# Side-chain edits in an antibody Fv designed against CqsS

The starting design is an antibody Fv modelled against the CAI-1 autoinducer sensor kinase/phosphatase CqsS from Desulfovibrionaceae, of which the target sequence may be a single domain. Its heavy chain lies mainly along a charged helix, and its light chain covers a neighbouring loop. All structures and effects on binding described here are computed, not measured.

Target sequence: MRFLIVDDDESIHLFMQVILAPYGECATASTGERAVEMFARARDEGRPFDVVLMDILMPGMDGHQAAELMRAREMEDGVAEADSFKLAMITCVVDDTSVDKAFFNTRACIYIVKPLDRHKVVSELREHFII

Starting design: VH: EVQLVQSGAEVKKPGESLKISCKGSGYTSTDGRIAWVRQMPGKGLEWMGMIIPDVSYTRYSPSFQGQVTISADKSITTAYLQWSSLKASDTAMYYCARSSEEDWMIVEYWGQGTLVTVSS VL: DIVMTQTPLSSPVTLGQPASISCRSSQSLLMLGGNNYLSWLQQRPGQPPRLLIYKASNRLSGVPDRFSGSGAGTDFTLKISRVEAEDVGVYYCMQVLKYPWTFGGGTKVEIK

In silico complex, binder last:
């Protein structure tokens, strides 16, 4: 299983890599733009990411925009919904408007609210059949 | 060493089309974010927009949306800035800039600039 | 758009003396992870812009240590501890937090 962890905070990269190491290989990105590029490259190379963990608030391209571009790339490639990547959004924001937009536009499986802890993350991912 | 080399100075008349280029060298990757920046004579810097060549994603400043086209040919590591019909107010220096591979929030590399002069 | 305001417009400095440049943003440039997305550029006469400082206080490799950046949120400062002849030029702050990226109006450093 291949994970892409997207957050402008490098401490989140380290935290999530430790948690997800038993479940597969991880790649990290510090911007939405870089994440979209890495996602596209992984598809071009025939090694697509299975799961994307995406922070909403980032400089430049936010997590909603990045996720929408990733979904658009799968649509362009003719990927069936059942074979599409699983998306977990990570947020410090609990605003109902932001949450509703993400579920509608990105088809996220789950929202995980910061601050993160190991049991919360693993429990949420298992409950939604991501890991 | 990473370098951005821009096409040479241009002297044009109003209404003419123009395409200027920014070619990257000194790196083995075709990925990256390339931005275009305008500097009008005696003025400051203005971000025009950017492109991510690998995914053909473009973003424009609202001031430049519909005024120029940003494109790329990733096979030759080249980004372009293009006008369909130049105006005298397009007279400026144009720079390209590329983000660091390690952190795209670090706009590390800058081209030498392309002077565009539009006069009757 | 985030408006960037630089002061002073011009900074004539005696060779070997310090220079200090202020930049203020209309919105906070600080993200939750602790980074302030503010860069400082130098443009020497007749040359392209050159990155000096990123994320408010990080000096790019190869930039002399007489250049230092500080500040957070909406208020940022670039300092040159001892101005040298090669430091003559225009200095710009640039925010990279939100598109469109925006620049301060520039500060001309010159030897008096």
């Amino acid at each position: 299983m291949r994970f892409l962890i997207v957050d402008d905070d490098e401490s989140i990269h380290l935290f999530m890599q430790v948690i997800l190491a038993p479940y597969g290989e991880c790649a990290t990105a510090s911007t939405g733009e870089r994440a979209v590029e890495m996602f596209a490259r992984a598809r071009d190379e025939g090694r697509p990411f299975d799961v994307v963990l995406m922070d909403i608030l980032m400089p430049g391209m936010d997590g909603h925009q990045a996720a929408e571009l990733m979904r658009a790339r799968e649509m362009e490639d003719g990927v069936a919904e059942a074979d599409s990547f699983k998306l977990a959004m990570i947020t410090c924001v609990v605003d109902d408007t932001s949450v509703d937009k993400a579920f509608f536009n990105t088809r996220a499986c789950i929202y995980i609210v910061k601050p993160l802890d190991r049991h919360k993350v693993v429990s949420e991912l298992r409950e939604h059949f991501i890991i | 060493e990473v370098q951005l080399v821009q096409s040479g100075a241009e002297v044009k008349k109003p209404g003419e089309s123009l395409k200027i280029s920014c070619k990257g060298s000194g790196y083995t990757s075709t990925d990256g974010r390339i931005a275009w920046v305008r500097q009008m004579p005696g003025k400051g810097l203005e971000w025009m927009g950017m492109i991510i060549p690998d995914v053909s994603y473009t973003r424009y400043s609202p001031s430049f949306q519909g005024q120029v086209t940003i494109s790329a040919d990733k096979s030759i590591t080249t980004a372009y800035l293009q006008w369909s019909s130049l105006k005298a107010s397009d007279t400026a220096m144009y720079y390209c800039a590329r983000s660091s591979e390690e952190d795209w929030m670090i706009v590390e590399y800058w081209g030498q600039g392309t002077l565009v002069t539009v006069s009757s | 758009d985030i408006v960037m305001t630089q002061t002073p417009l011009s900074s004539p400095v005696t060779l070997g003396q310090p220079a200090s440049i202020s930049c203020r943003s209309s919105q906070s440039l600080l993200m939750l992870g602790g980074n302030n997305y503010l860069s400082w550029l130098q443009q020497r006469p007749g040359q392209p812009p050159r990155l000096l400082i990123y994320k408010a206080s990080n000096r790019l490799s190869g930039v002399p240590d007489r250049f230092s950046g500080s500040g957070a949120g909406t208020d940022f400062t670039l300092k040159i501890s001892r101005v040298e002849a090669e430091d003559v030029g225009v200095y710009y702050c640039m925010q990279v937090l939100k598109y469109p990226w925006t620049f301060g109006g520039g500060t001309k450093v010159e030897i008096k």

Numbering runs sequentially along each chain. On the helix, heavy Asp31, Arg33 and Asp54 form salt bridges among the target's Glu33, Arg34 and Arg41, while heavy Ile52, Val55 and Trp104 supply packing. Heavy Tyr57 rests on target Met61 and Leu69. Light Met31, Tyr37, Leu97 and Tyr99 surround the target loop from Leu57 to Gly60. Each mutant is compared with its parent, the best design up to that point.

## Light M31H

Light M31H is predicted to be very harmful. The methionine lies against target Leu57, Met58 and Pro59, whereas the mutant cannot be placed reliably. A rigid, polar imidazole probably suits this nonpolar patch poorly.

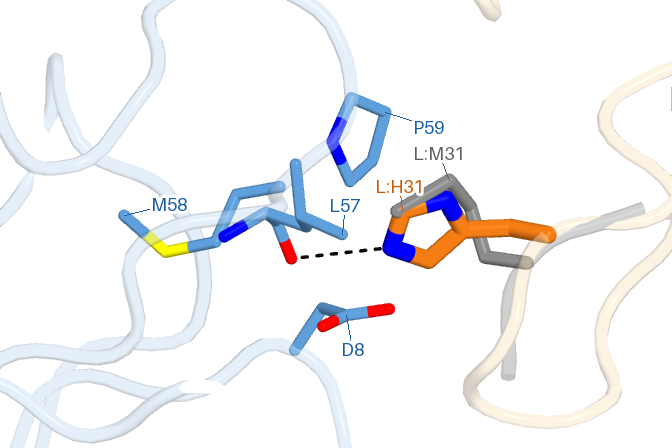
Light M31H, with the old side chain in gray, the new one in orange, and target Asp8, Leu57, Met58 and Pro59 in blue. Dashes in these pictures mark polar contacts in a single prediction; the discussion ignores those that don't recur across predictions.

## Light M31F and Y37I

Together, light M31F and Y37I are predicted to be severely harmful. Both original residues touch target Pro59, and replacing them leaves no dependable model of the complex. The replacements are hydrophobic, so shape may matter too, though neither edit can be blamed alone.

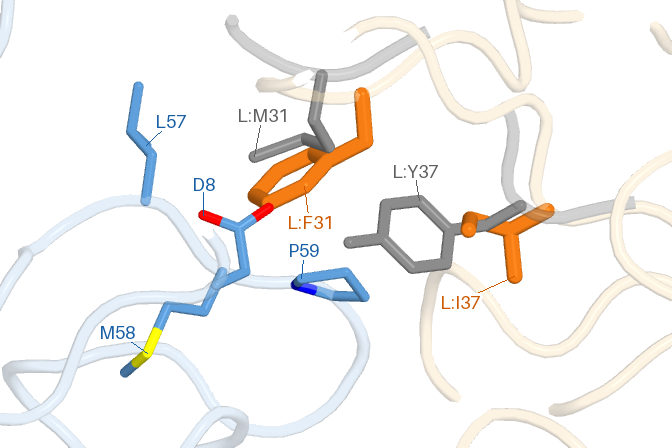
Light M31F and Y37I beside target Asp8, Leu57, Met58 and Pro59.

## Heavy D31S and light L32W

Heavy D31S with light L32W is predicted to be harmless but no real gain, so the parent stays. Heavy Ser31 gives up salt bridges to target Arg34 and Arg41, but hydrogen-bonds to Glu37, where aspartate faces a like charge. Heavy Ser29 gains a hydrogen bond to target Arg41, and light Trp32 touches target Cys92 as leucine does. Gains and losses plausibly cancel.

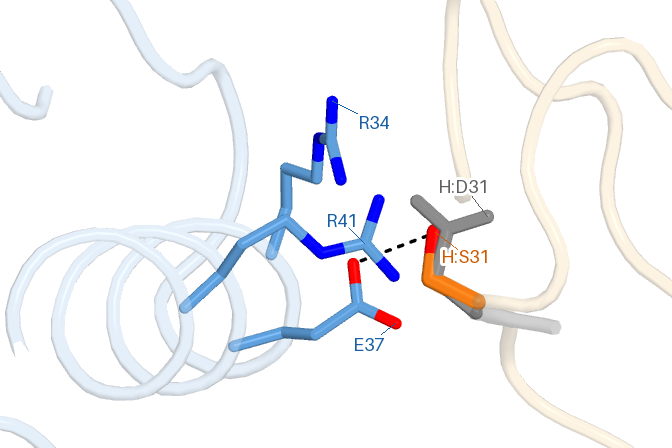
Heavy D31S with target Arg34, Glu37 and Arg41.

## Heavy M105T and light L32S

The combination of heavy M105T and light L32S is predicted to be very helpful, and becomes the parent. The shorter heavy Thr105 keeps target Pro59 but releases Thr31, while light Ser32 leaves target Cys92 and finds no lasting partner. Heavy Asp103 also comes near the like-charged target Glu10. These contacts do not explain the gain, and neither edit is tested separately.

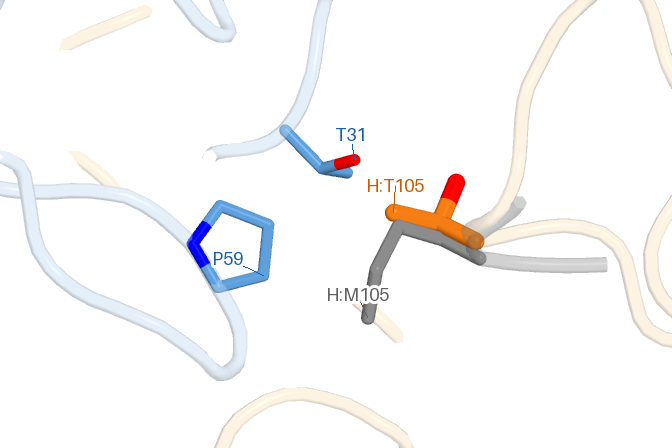
Heavy M105T next to target Thr31 and Pro59.

## Light Y37H

A strongly harmful effect is predicted for light Y37H. In this parent, the tyrosine covers target Pro59 and hydrogen-bonds to Asp8. Histidine retains only the proline contact, presumably because its smaller ring lacks the reach of the phenol.

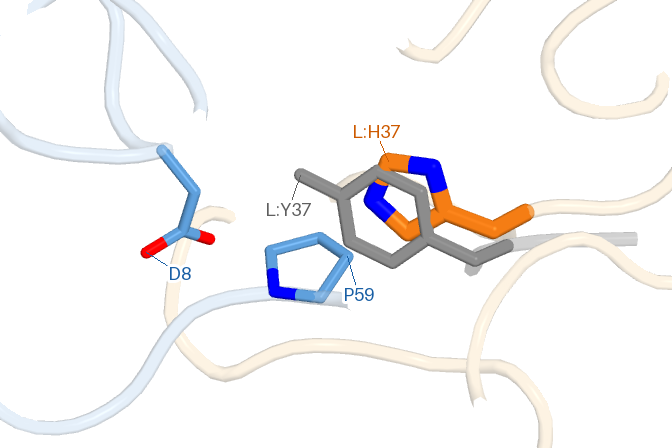
Light Y37H with target Asp8 and Pro59.

## Heavy Y57L

Heavy Y57L is predicted to be very harmful. Tyrosine sits against target Met61 and Leu69, which leucine only grazes. This hydrophobic patch seems to need the length and broad face of the aromatic side chain.

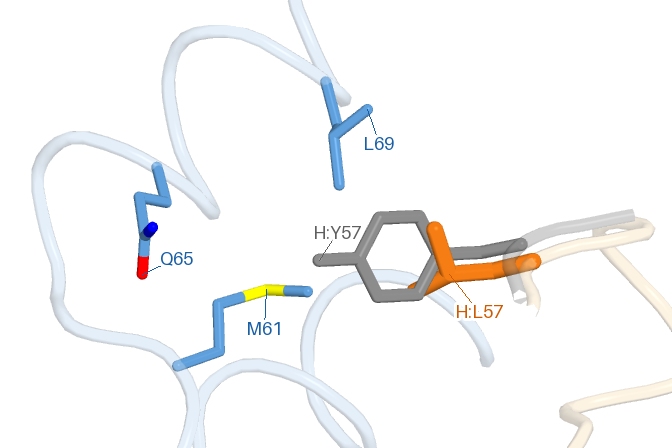
Heavy Y57L near target Met61, Gln65 and Leu69.

## Light G33K and Y37R

Pairing light G33K with Y37R is predicted to be severely harmful. In the parent, light Gly33 skims target Asp8 and Asp9, and light Tyr37 engages target Asp8 and Pro59. Although positive charges might seem to suit these aspartates, the mutant has no trustworthy placement. Losing the tyrosine may be enough to account for this.

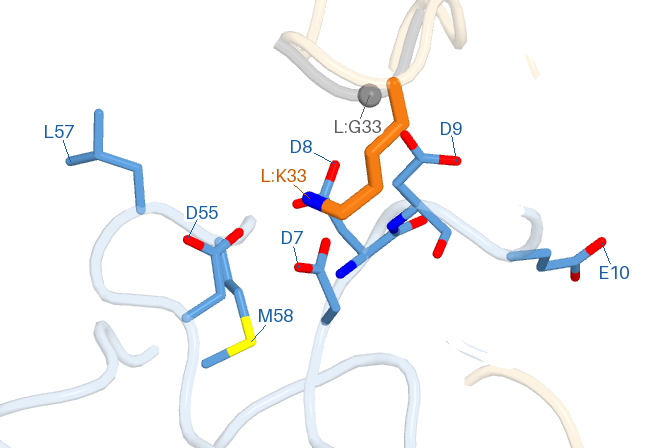
Light G33K, laid onto the parent's pose, with target residues including Asp7, Asp8, Asp9 and Glu10.

## Light Y37Q

For light Y37Q, the predicted effect is very harmful. The tyrosine's contacts with target Asp8 and Pro59 give way to an uncertain binding orientation. Glutamine can form hydrogen bonds, but probably cannot replace a flat ring against proline.

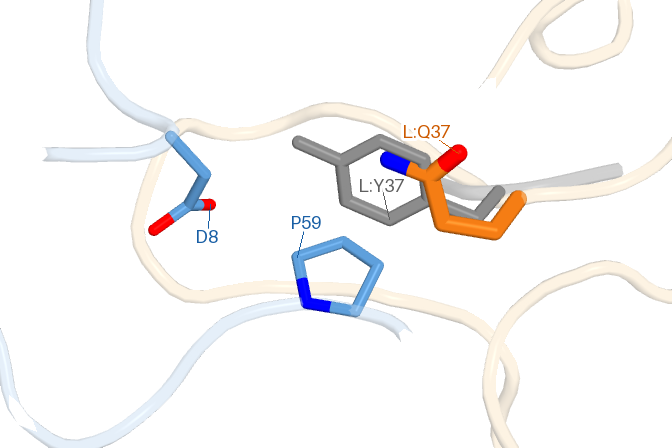
Light Y37Q beside target Asp8 and Pro59.

## Light G33Y

Light G33Y is predicted to be harmful. Where glycine hardly reaches target Asp8 and Asp9, tyrosine contacts Asp9, Cys92 and Lys114 and hydrogen-bonds to the lysine. The added contacts leave the loss unexplained, although the light-chain loop may depend on glycine's backbone freedom.

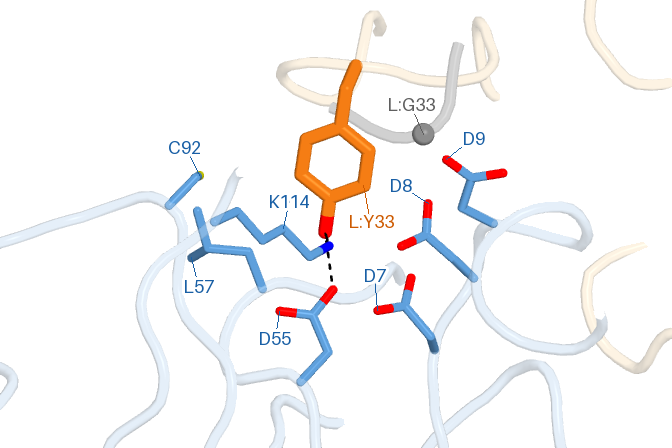
Light G33Y among target residues including Asp8, Asp9, Cys92 and Lys114.

## Heavy D54R

The charge reversal heavy D54R is predicted to be helpful and is carried forward. Aspartate pairs with target Arg41 but sits close to Glu37. Arginine instead forms salt bridges with target Glu37 and Asp44 and lies along Ala40 and Arg41. Its reach to acidic partners appears to outweigh the like charge of Arg41.

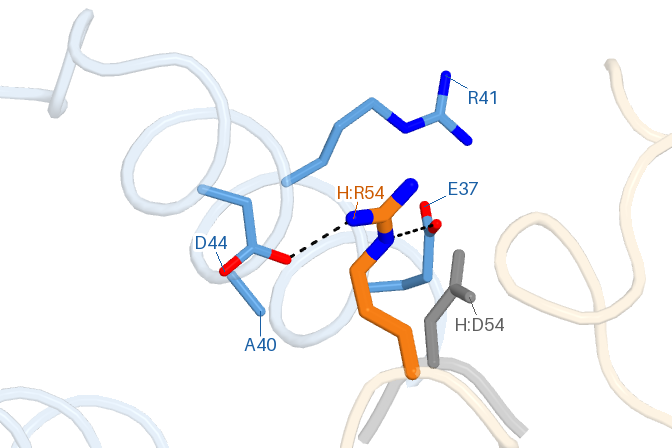
Heavy D54R with target Glu37, Ala40, Arg41 and Asp44.

## Heavy W104P

Heavy W104P is predicted to be helpful, and the mutant becomes the parent. Tryptophan covers target Glu33, Arg34 and Glu37, whereas proline meets Thr31, Glu33 and Arg34. Hydrogen bonds appear from heavy Ser29 to target Arg41 and from the heavy Gly32 backbone to target Glu37.

In exchange, heavy Arg33 loses its salt bridge to target Glu33 and approaches the like-charged Arg34, while heavy Arg54 lets go of target Glu37. The compact proline may allow the heavy-chain loops to settle more favourably on the helix.

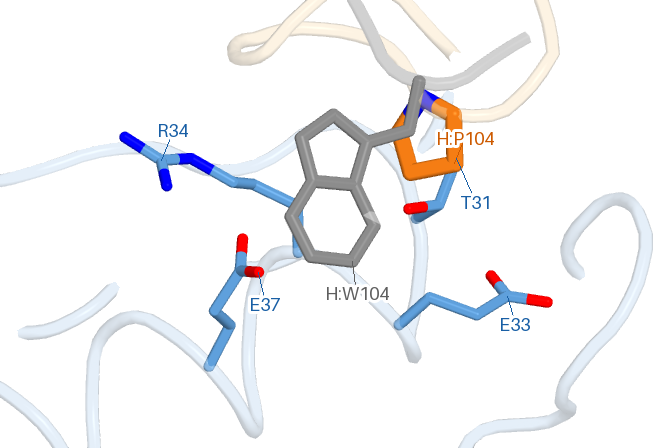
Heavy W104P against target Thr31, Glu33, Arg34 and Glu37.

## Heavy D103S

A harmful effect is predicted for heavy D103S. The aspartate only brushes target Ser30 and Thr31, and serine makes no persistent contact. However, neighbouring heavy Glu102 loses its salt bridge to target Arg34, which suggests that the aspartate helps position its own loop.

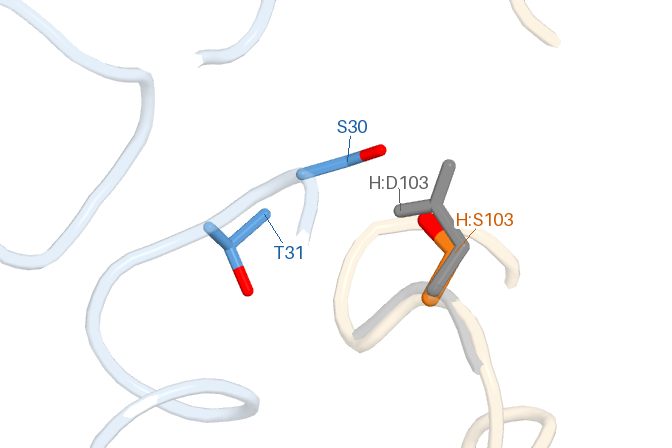
Heavy D103S near target Ser30 and Thr31.

## Heavy Y57P and E102G

Heavy Y57P together with E102G is predicted to be severely harmful. The edits remove both the ring on target Met61 and Leu69 and the charge paired with target Arg34, and no reliable complex emerges. Either loss could contribute, as could the altered backbone preferences of proline and glycine.

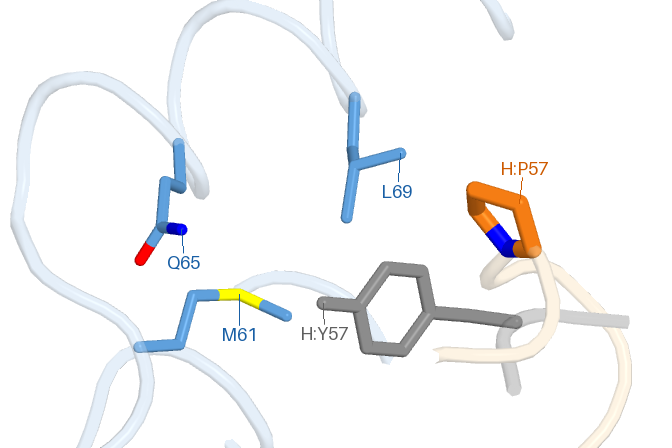
Heavy Y57P with target Met61, Gln65 and Leu69.

## Light Y37K

Light Y37K is predicted to be very harmful. The parent's tyrosine rests on target Pro59, while the mutant's position is uncertain. This parent shows no hydrogen bond from the tyrosine to target Asp8, so the fit of the ring probably matters in its own right.

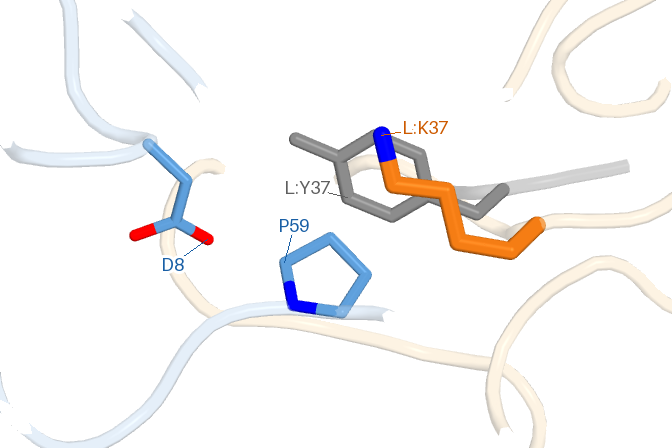
Light Y37K next to target Asp8 and Pro59.

## Light M31L

Light M31L is predicted to be harmless, changing little, and the parent is retained. Methionine here touches target Leu57 and Met58, and leucine touches Asp8, Met58 and Pro59. A similarly sized aliphatic side chain apparently covers the loop about as well.

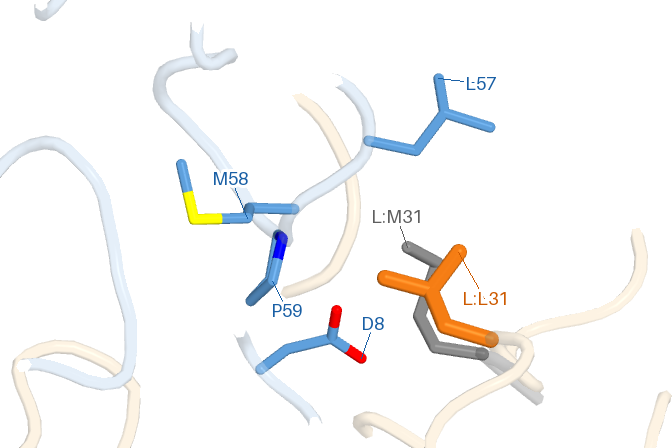
Light M31L with target Asp8, Leu57, Met58 and Pro59.

## Heavy R54E and E101D

Jointly, heavy R54E and E101D are predicted to be harmful. Heavy Glu54 sets a like charge beside target Asp44 in place of a salt bridge. Heavy Glu101 pairs with target Arg34 and Arg41, but the shorter aspartate scarcely reaches Arg34. Heavy Asp31 and Gly32 also lose contact with target Glu37. Both charge and reach may be involved.

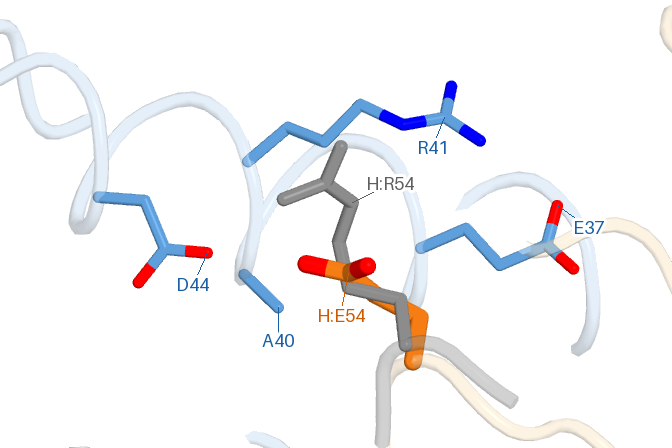
Heavy R54E beside target Glu37, Ala40, Arg41 and Asp44.

## The resulting design and the target's preferences

The best design carries heavy D54R, W104P and M105T with light L32S. Its interface is modelled with confidence, and it is predicted to bind far better than the starting design.

Final design: VH: EVQLVQSGAEVKKPGESLKISCKGSGYTSTDGRIAWVRQMPGKGLEWMGMIIPRVSYTRYSPSFQGQVTISADKSITTAYLQWSSLKASDTAMYYCARSSEEDPTIVEYWGQGTLVTVSS VL: DIVMTQTPLSSPVTLGQPASISCRSSQSLLMSGGNNYLSWLQQRPGQPPRLLIYKASNRLSGVPDRFSGSGAGTDFTLKISRVEAEDVGVYYCMQVLKYPWTFGGGTKVEIK

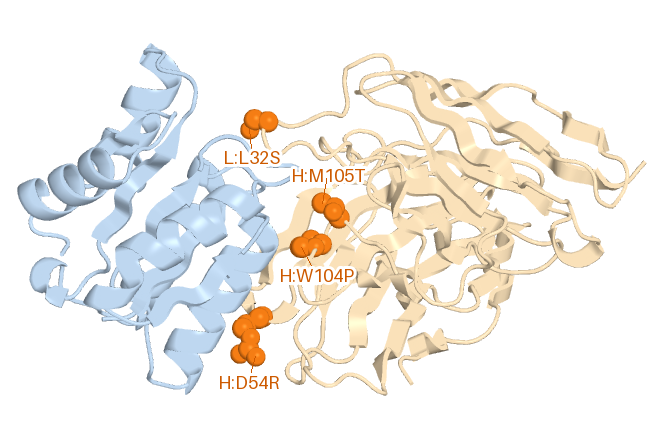
The whole final complex, with the target in pale blue, the binder in pale orange, and side chains that differ from the start as orange spheres.

Around the target's Pro59 loop and the adjoining Met61 and Leu69 patch, the predictions favour closely fitted packing: tyrosine at light 37 and heavy 57, and methionine or leucine at light 31. Light Leu97 and Tyr99 add hydrogen bonds to target Gly60 and Glu33 respectively, though no mutant tests them.

Along the charged helix, they favour long, complementary side chains, with heavy Arg54 reaching target Asp44, heavy Glu101 pairing with target Arg34 and Arg41, and heavy Glu102 with target Arg34. Heavy Asp103 seems to support these indirectly. Compact residues are preferred elsewhere: proline at heavy 104, glycine at light 33 and, as a pair, threonine at heavy 105 with serine at light 32.

The predictions argue against replacing light Tyr37 or heavy Tyr57, putting histidine at light 31, adding bulk at light 33, or combining an acid at heavy 54 with a shorter one at heavy 101. On this target, well-placed shape and charge appear to matter more than added contact.